User: The target is a J domain-containing protein from Nitrospirota, and the starting design is an 83-residue minibinder.

Target: MSSPTANTEEPVAQALELFNLTLPLNSTTLHQRYQELLVTWHPHRYANLTNNPTKYMQMYKKAEAMTKDVQAAYKLLKEYLEHHGHAPS

Starting design: MSAEERIRERFEGFRRHLIADFTIAAREMKRKGASEREILAAALRFLRNQRKAAYKEGEPELAEKLTEEEIREIAEEIVRRAN

A model of the two together, with the target as the first chain:
């Protein structure tokens, strides 16, 4: 099912889904979730793959892509909070 | 951000990951009695294989930045961290 949505709201909805969060946002919870996701995709999780170059590269690319997605979503949610929210609870 | 700046940023991330991940393997080798020379050789082999894998997996720009000079610098850093 595809839904037309307001342009400014769909990226925020996608970022919330990535973070497994809902509105209203809390700055402290947002930052905590961000740190958890960065740990999830931390590179040392693939240290056991260093003798399998192809699989190592595949997992590195996945981790790199996920880290970029997490960072972009975090930036978007922080900007959303700054423009649409109040002091965190 | 320019395309060149973007590739440089990606390479710096790749470089950090290569160092961090193989340092774990290098410390295990040292624990099992490998010499510094043996660890350096393994790190060089790992890095050269990763350059080939980067080409194979469609990352030629990362592979091109992983020059022999860069490989030696990374391998020497891994050895330092394993000590």
């Amino acid at each position: 099912m595809s839904s037309p949505t307001a342009n400014t709201e769909e990226p925020v909805a996608q970022a919330l889904e990535l973070f497994n969060l809902t509105l209203p946002l809390n700055s402290t919870t947002l930052h905590q979730r961000y740190q958890e996701l960065l740990v999830t995709w931390h590179p040392h999780r693939y240290a056991n793959l260093t003798n399998n170059p192809t699989k190592y590269m595949q997992m590195y690319k996945k981790a790199e892509a996920m880290t970029k997605d997490v960072q972009a979503a975090y930036k978007l949610l922080k900007e959303y909070l700054e423009h649409h929210g109040h002091a965190p609870s | 951000m320019s395309a060149e700046e973007r590739i440089r940023e990606r390479f710096e991330g790749f470089r950090r990951h290569l160092i961090a991940d193989f340092t774990i393997a290098a410390r295990e080798m040292k624990r099992k009695g490998a010499s510094e020379r043996e660890i350096l050789a393994a790190a060089l082999r790992f890095l050269r294989n990763q350059r080939k894998a980067a080409y194979k997996e469609g990352e030629p720009e990362l592979a091109e930045k992983l020059t022999e000079e860069e490989i030696r610098e990374i391998a020497e850093e891994i050895v330092r961290r394993a000590n």

How does the binder sit?

Expert: All structures and shifts in binding here come from computation, not measurement. The binder's helix 1 lies against target P43, H44, A47, T50, Y56 and Y60, with a salt bridge to E64. Helix 2 and the following loop cover target P53, M57 and K61. Each trial alters the template, meaning the best design so far.

User: In helix 1, binder F14 rests on target M57 and Y60. What does F14→L do?

Expert: Predicted binding is about the same, so the template stays. Leucine keeps both contacts and the backbone hydrogen bond to target Y60, although binder E59 leaves target M57. The aromatic ring seems dispensable.

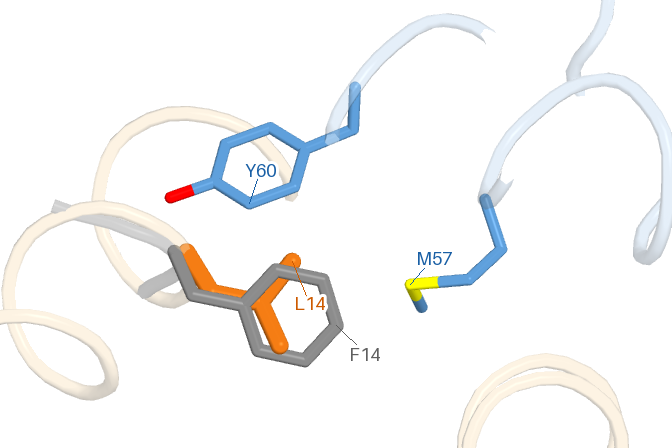
F14→L beside target M57 and Y60, with the old side chain gray, the new one orange and target residues blue. Here and below, any dashes link polar atoms that lie close in one sampled model; only those that persist from model to model count as bonds in the text.

User: Binder D21 hydrogen-bonds to target Y56 and the H44 backbone, while binder F22 and A53 touch target T50 and P53, respectively. What about D21→P, F22→Q and A53→G?

Expert: Predicted affinity falls. Proline loses those hydrogen bonds, the other new residues only graze the target, and binder L18 and I24 lose their packing. Proline and glycine may also destabilize the helices.

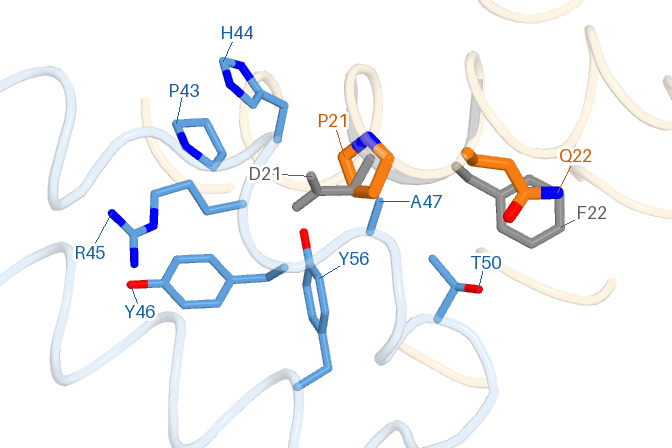
D21→P and F22→Q near target H44, A47, T50 and Y56.

User: Binder R10 forms the salt bridge to target E64, but lies near the target's positive K68. And R10→A?

Expert: That is a predicted loss. Alanine merely brushes target Y60, suggesting that the salt bridge outweighs any repulsion.

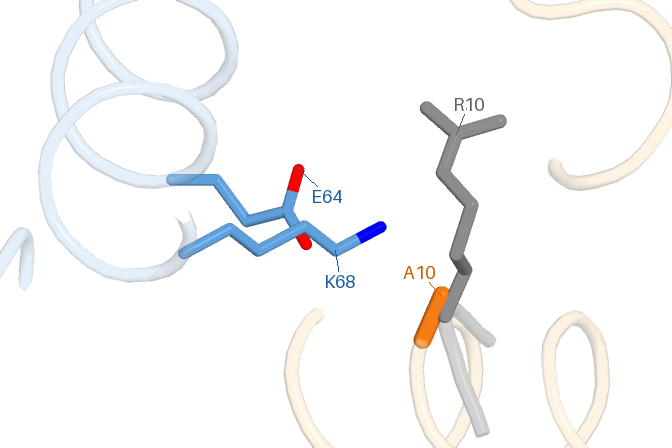
R10→A with target E64 and K68.

User: In helix 2, binder A53 and A54 meet target P53 and M57. What happens with A53→F and A54→R?

Expert: Predicted binding is far weaker, and no reliable bound arrangement emerges. Bulky side chains may not fit here, though neither change is tested alone.

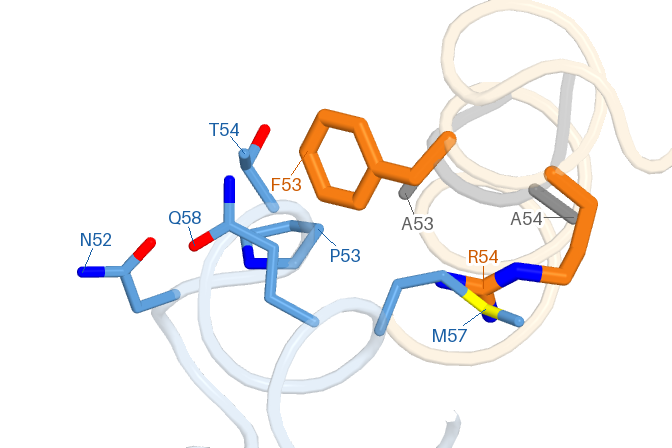
A53→F and A54→R overlaid on the template's pose, near target P53 and M57.

User: Binder Q50 lies against target P53 and Y56. How does Q50→W fare?

Expert: It is expected to reduce affinity. Tryptophan keeps target P53 but trades Y56 for M57, and contacts shift along binder helix 1. The large ring probably disturbs how both helices settle.

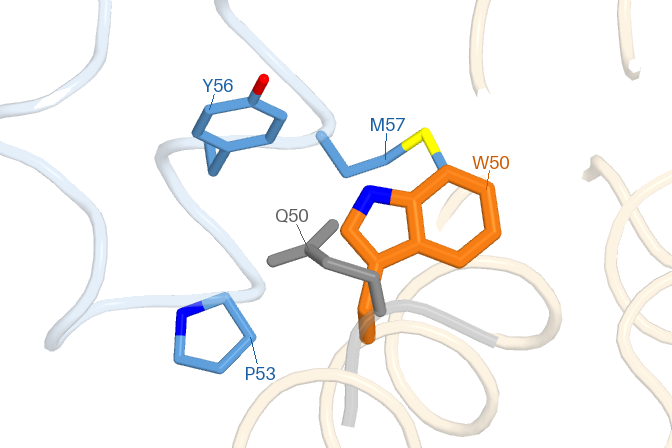
Q50→W among target P53, Y56 and M57.

User: Binder A25 hardly reaches target T50. Suppose A25→L joins R10→K at the salt bridge and D21→L at the hydrogen bonds to target H44 and Y56?

Expert: The predicted loss is large, and the binder's placement becomes uncertain. Leucine's side chain cannot replace those hydrogen bonds, which is one possible cause.

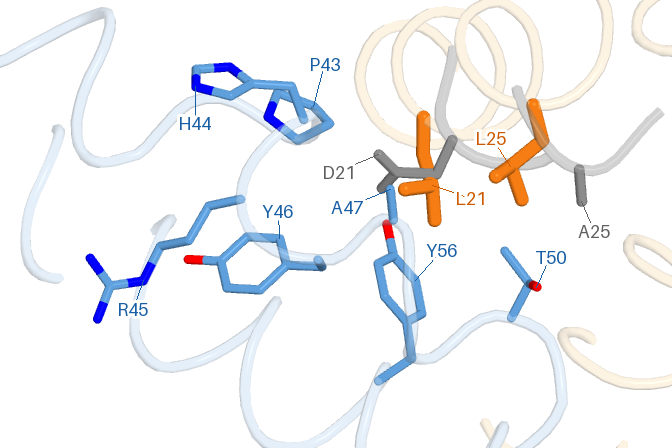
D21→L and A25→L near target H44, T50 and Y56.

User: What about F22→W, where the binder leans on target T50?

Expert: It is predicted to be harmless but no improvement, so it is not kept. Tryptophan still meets target T50. Added contacts elsewhere, including binder A25 with target T50, bring no evident benefit.

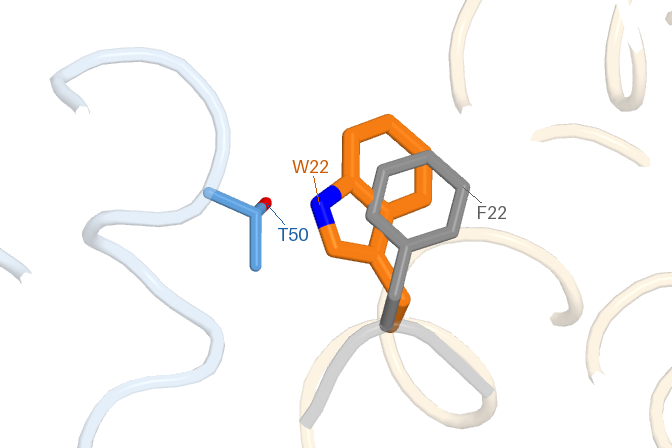
F22→W beside target T50.

User: Binder H17 touches target P43 and Y60 and has a backbone hydrogen bond with Y56. What if H17→S comes with F14→L, by target M57 and Y60, and A25→V, by T50?

Expert: Predicted binding is stronger, and all three changes enter the template. Serine adds a hydrogen bond to target Y56, valine nestles against T50, and binder D21 bonds to the target Y46 backbone. Since F14→L alone is neutral, serine or valine likely contributes, but their shares are unknown.

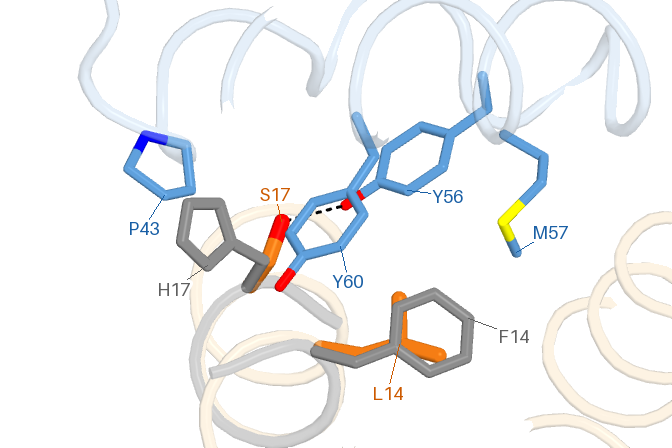
H17→S and F14→L with target P43, Y56, M57 and Y60.

User: Binder D21 now hydrogen-bonds to target Y56 and the backbone of Y46 and A47. What does D21→N do?

Expert: Predicted affinity rises, and N21 is carried forward. It retains those bonds and adds one to the target P43 backbone, although binder A54 leaves target M57. Unlike aspartate, asparagine has a side chain that both donates and accepts hydrogen bonds, which probably suits this stretch of backbone.

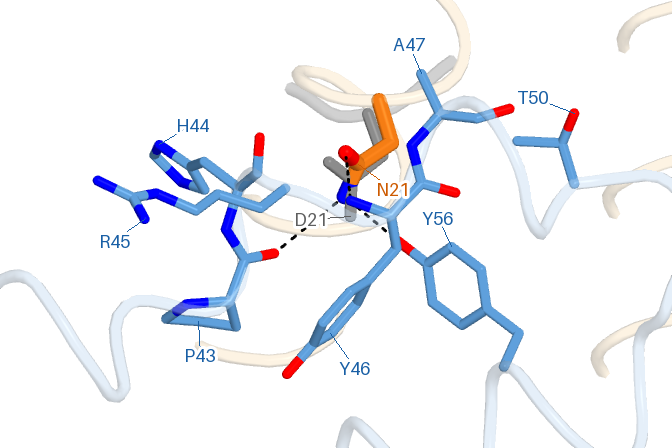
D21→N with target P43, Y46, A47 and Y56.

User: Binder R10 pairs with target E64, binder R16 skims target H44, and binder Q50 contacts target P53 and Y56. What of R10→H, R16→I and Q50→E?

Expert: Predicted affinity falls sharply, leaving no dependable pose. Histidine is short and mostly neutral, so it may forfeit the salt bridge, but the other changes could matter too.

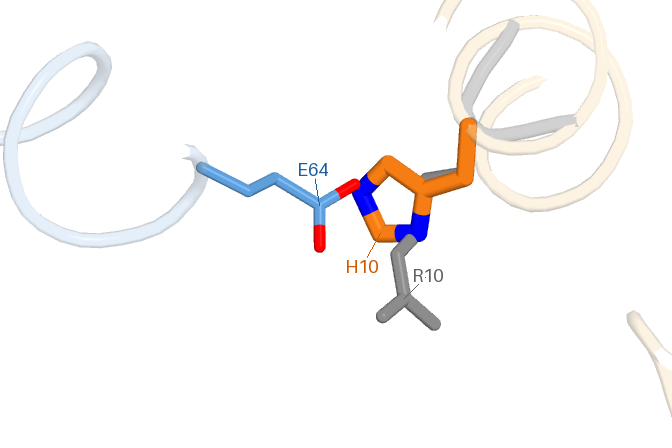
R10→H overlaid on the template's pose, beside target E64.

User: Binder G13 has a backbone hydrogen bond with target Y60, binder N21 holds the target loop, and binder V25 meets target T50. How about G13→A, N21→F and V25→D?

Expert: Together they are predicted to be very harmful, with no clear binding mode. Plausibly, phenylalanine breaks the hydrogen-bond network while aspartate puts charge at a packing site.

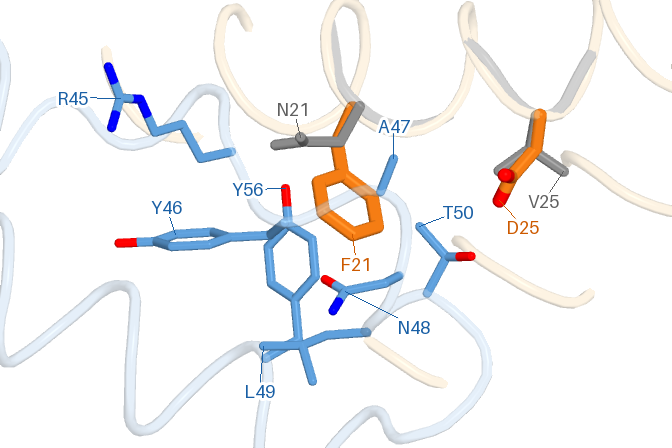
N21→F and V25→D overlaid on the template's pose, near target Y46, A47, T50 and Y56.

User: Binder I24 touches target A47, and binder E57 lies along target T54, M57 and Q58, hydrogen-bonding with Q58 and K61. What follows from I24→G and E57→K?

Expert: A large predicted loss follows, without a trustworthy complex. Glycine removes a packing side chain, and lysine may repel target K61, but the effects cannot be separated.

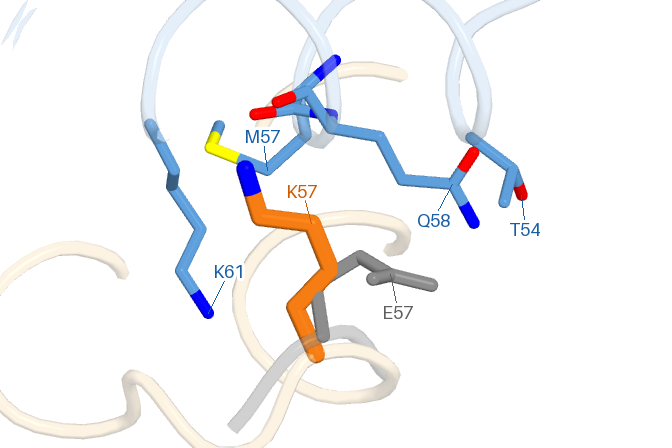
E57→K overlaid on the template's pose, with target T54, M57, Q58 and K61.

User: Binder K52 has no lasting target contact. What about K52→R with G13→K, by target Y60, and N21→T, at the target loop?

Expert: These are expected to reduce affinity greatly, and the placement is again unresolved. Threonine may lack asparagine's reach, or the new lysine may crowd target Y60.

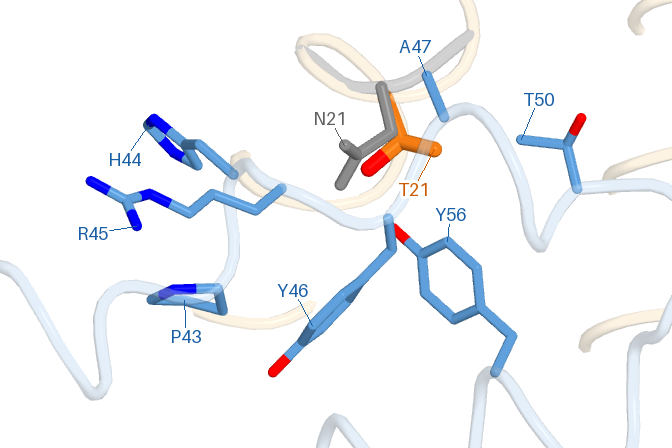
N21→T overlaid on the template's pose, near target P43, Y46, A47 and Y56.

User: Binder Q50 still meets target P53 and Y56, while binder A63 in helix 3 has no stable target contact. And Q50→M with A63→G?

Expert: This is a predicted gain, and both join the template. Methionine reaches target M57 while keeping P53 and Y56, whereas tryptophan gives up Y56. A flexible nonpolar chain seems to fit this patch. Binder G63 remains out of steady contact, though an indirect contribution is possible.

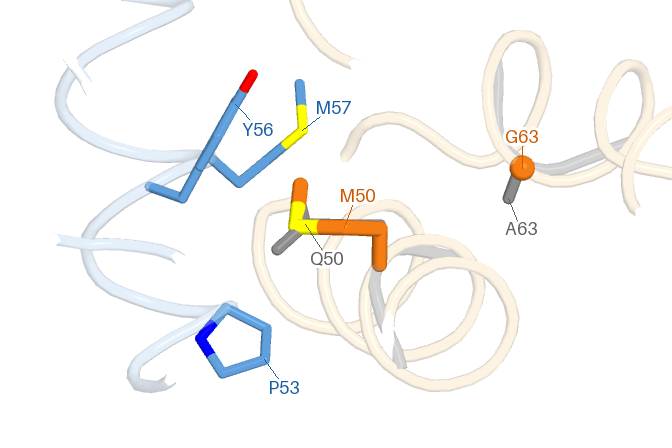
Q50→M and A63→G, with target P53, Y56 and M57.

User: Binder L14 contacts target Y60, and binder S17 hydrogen-bonds to target Y56 and the P43 backbone. What do L14→F and S17→R do?

Expert: Predicted binding is much weaker. Phenylalanine reaches target M57, but arginine keeps only the backbone hydrogen bond with Y56, and binder L18 and F46 each lose an interaction with that tyrosine. Arginine is the likelier culprit, since phenylalanine and leucine are interchangeable in the starting design.

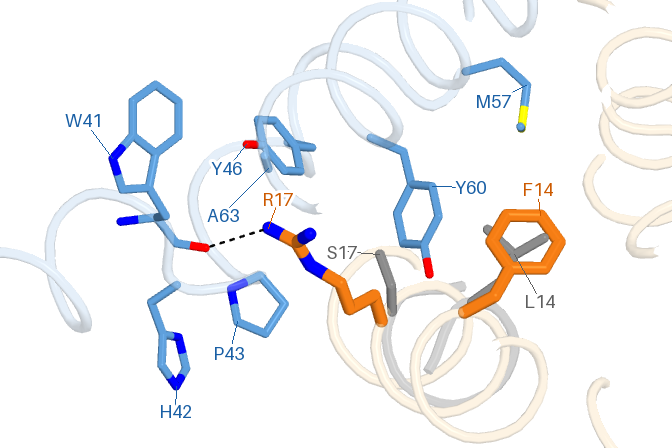
S17→R and L14→F near target P43, M57 and Y60.

User: In helix 2, binder F46 sits against target T50 and Y56. What about F46→L?

Expert: Predicted affinity falls. Leucine only grazes target T50 and N51, and binder M50 loses target M57. The ring apparently fills space that leucine cannot.

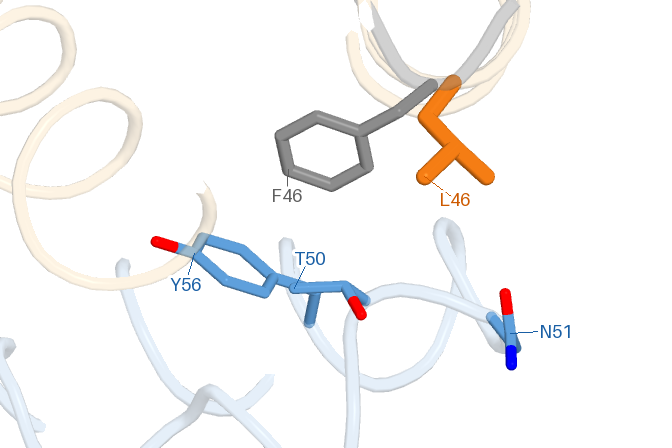
F46→L with target T50, N51 and Y56.

User: Which design comes out best?

Expert: The one carrying F14→L, H17→S, D21→N, A25→V, Q50→M and A63→G. Its predicted binding is far stronger than the starting design's, and its interface is modelled with confidence.

Final design: MSAEERIRERFEGLRRSLIANFTIVAREMKRKGASEREILAAALRFLRNMRKAAYKEGEPELGEKLTEEEIREIAEEIVRRAN

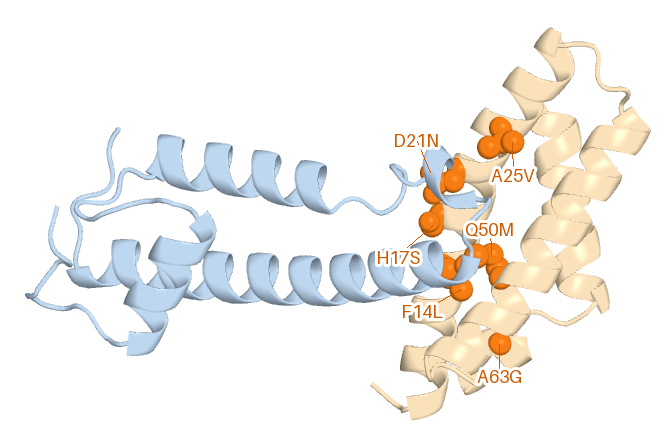
The final complex, with the target pale blue, the binder pale orange and side chains that differ from the start as orange spheres.

User: What does this target want from a binder?

Expert: The predictions favor compact, neutral hydrogen-bonding residues, binder S17 and N21, facing target Y56 and the backbone from P43 to A47. Around them, they favor fitted nonpolar packing: binder V25 and aromatic F46 on target T50, and flexible binder M50 across target P53, Y56 and M57. Binder position 14 accepts leucine or phenylalanine, and 22 accepts phenylalanine or tryptophan. At the edges, the favored design keeps positive R10 by target E64, and its negative E57 and E59 by target K61.

The predictions disfavor removing the binder's R10 charge, shrinking F46 or placing tryptophan at 50. Less certainly, because these changes come in groups, they argue against bulk at binder 13, 17, 53 and 54, nonpolar residues at 21, and positive charge at 57.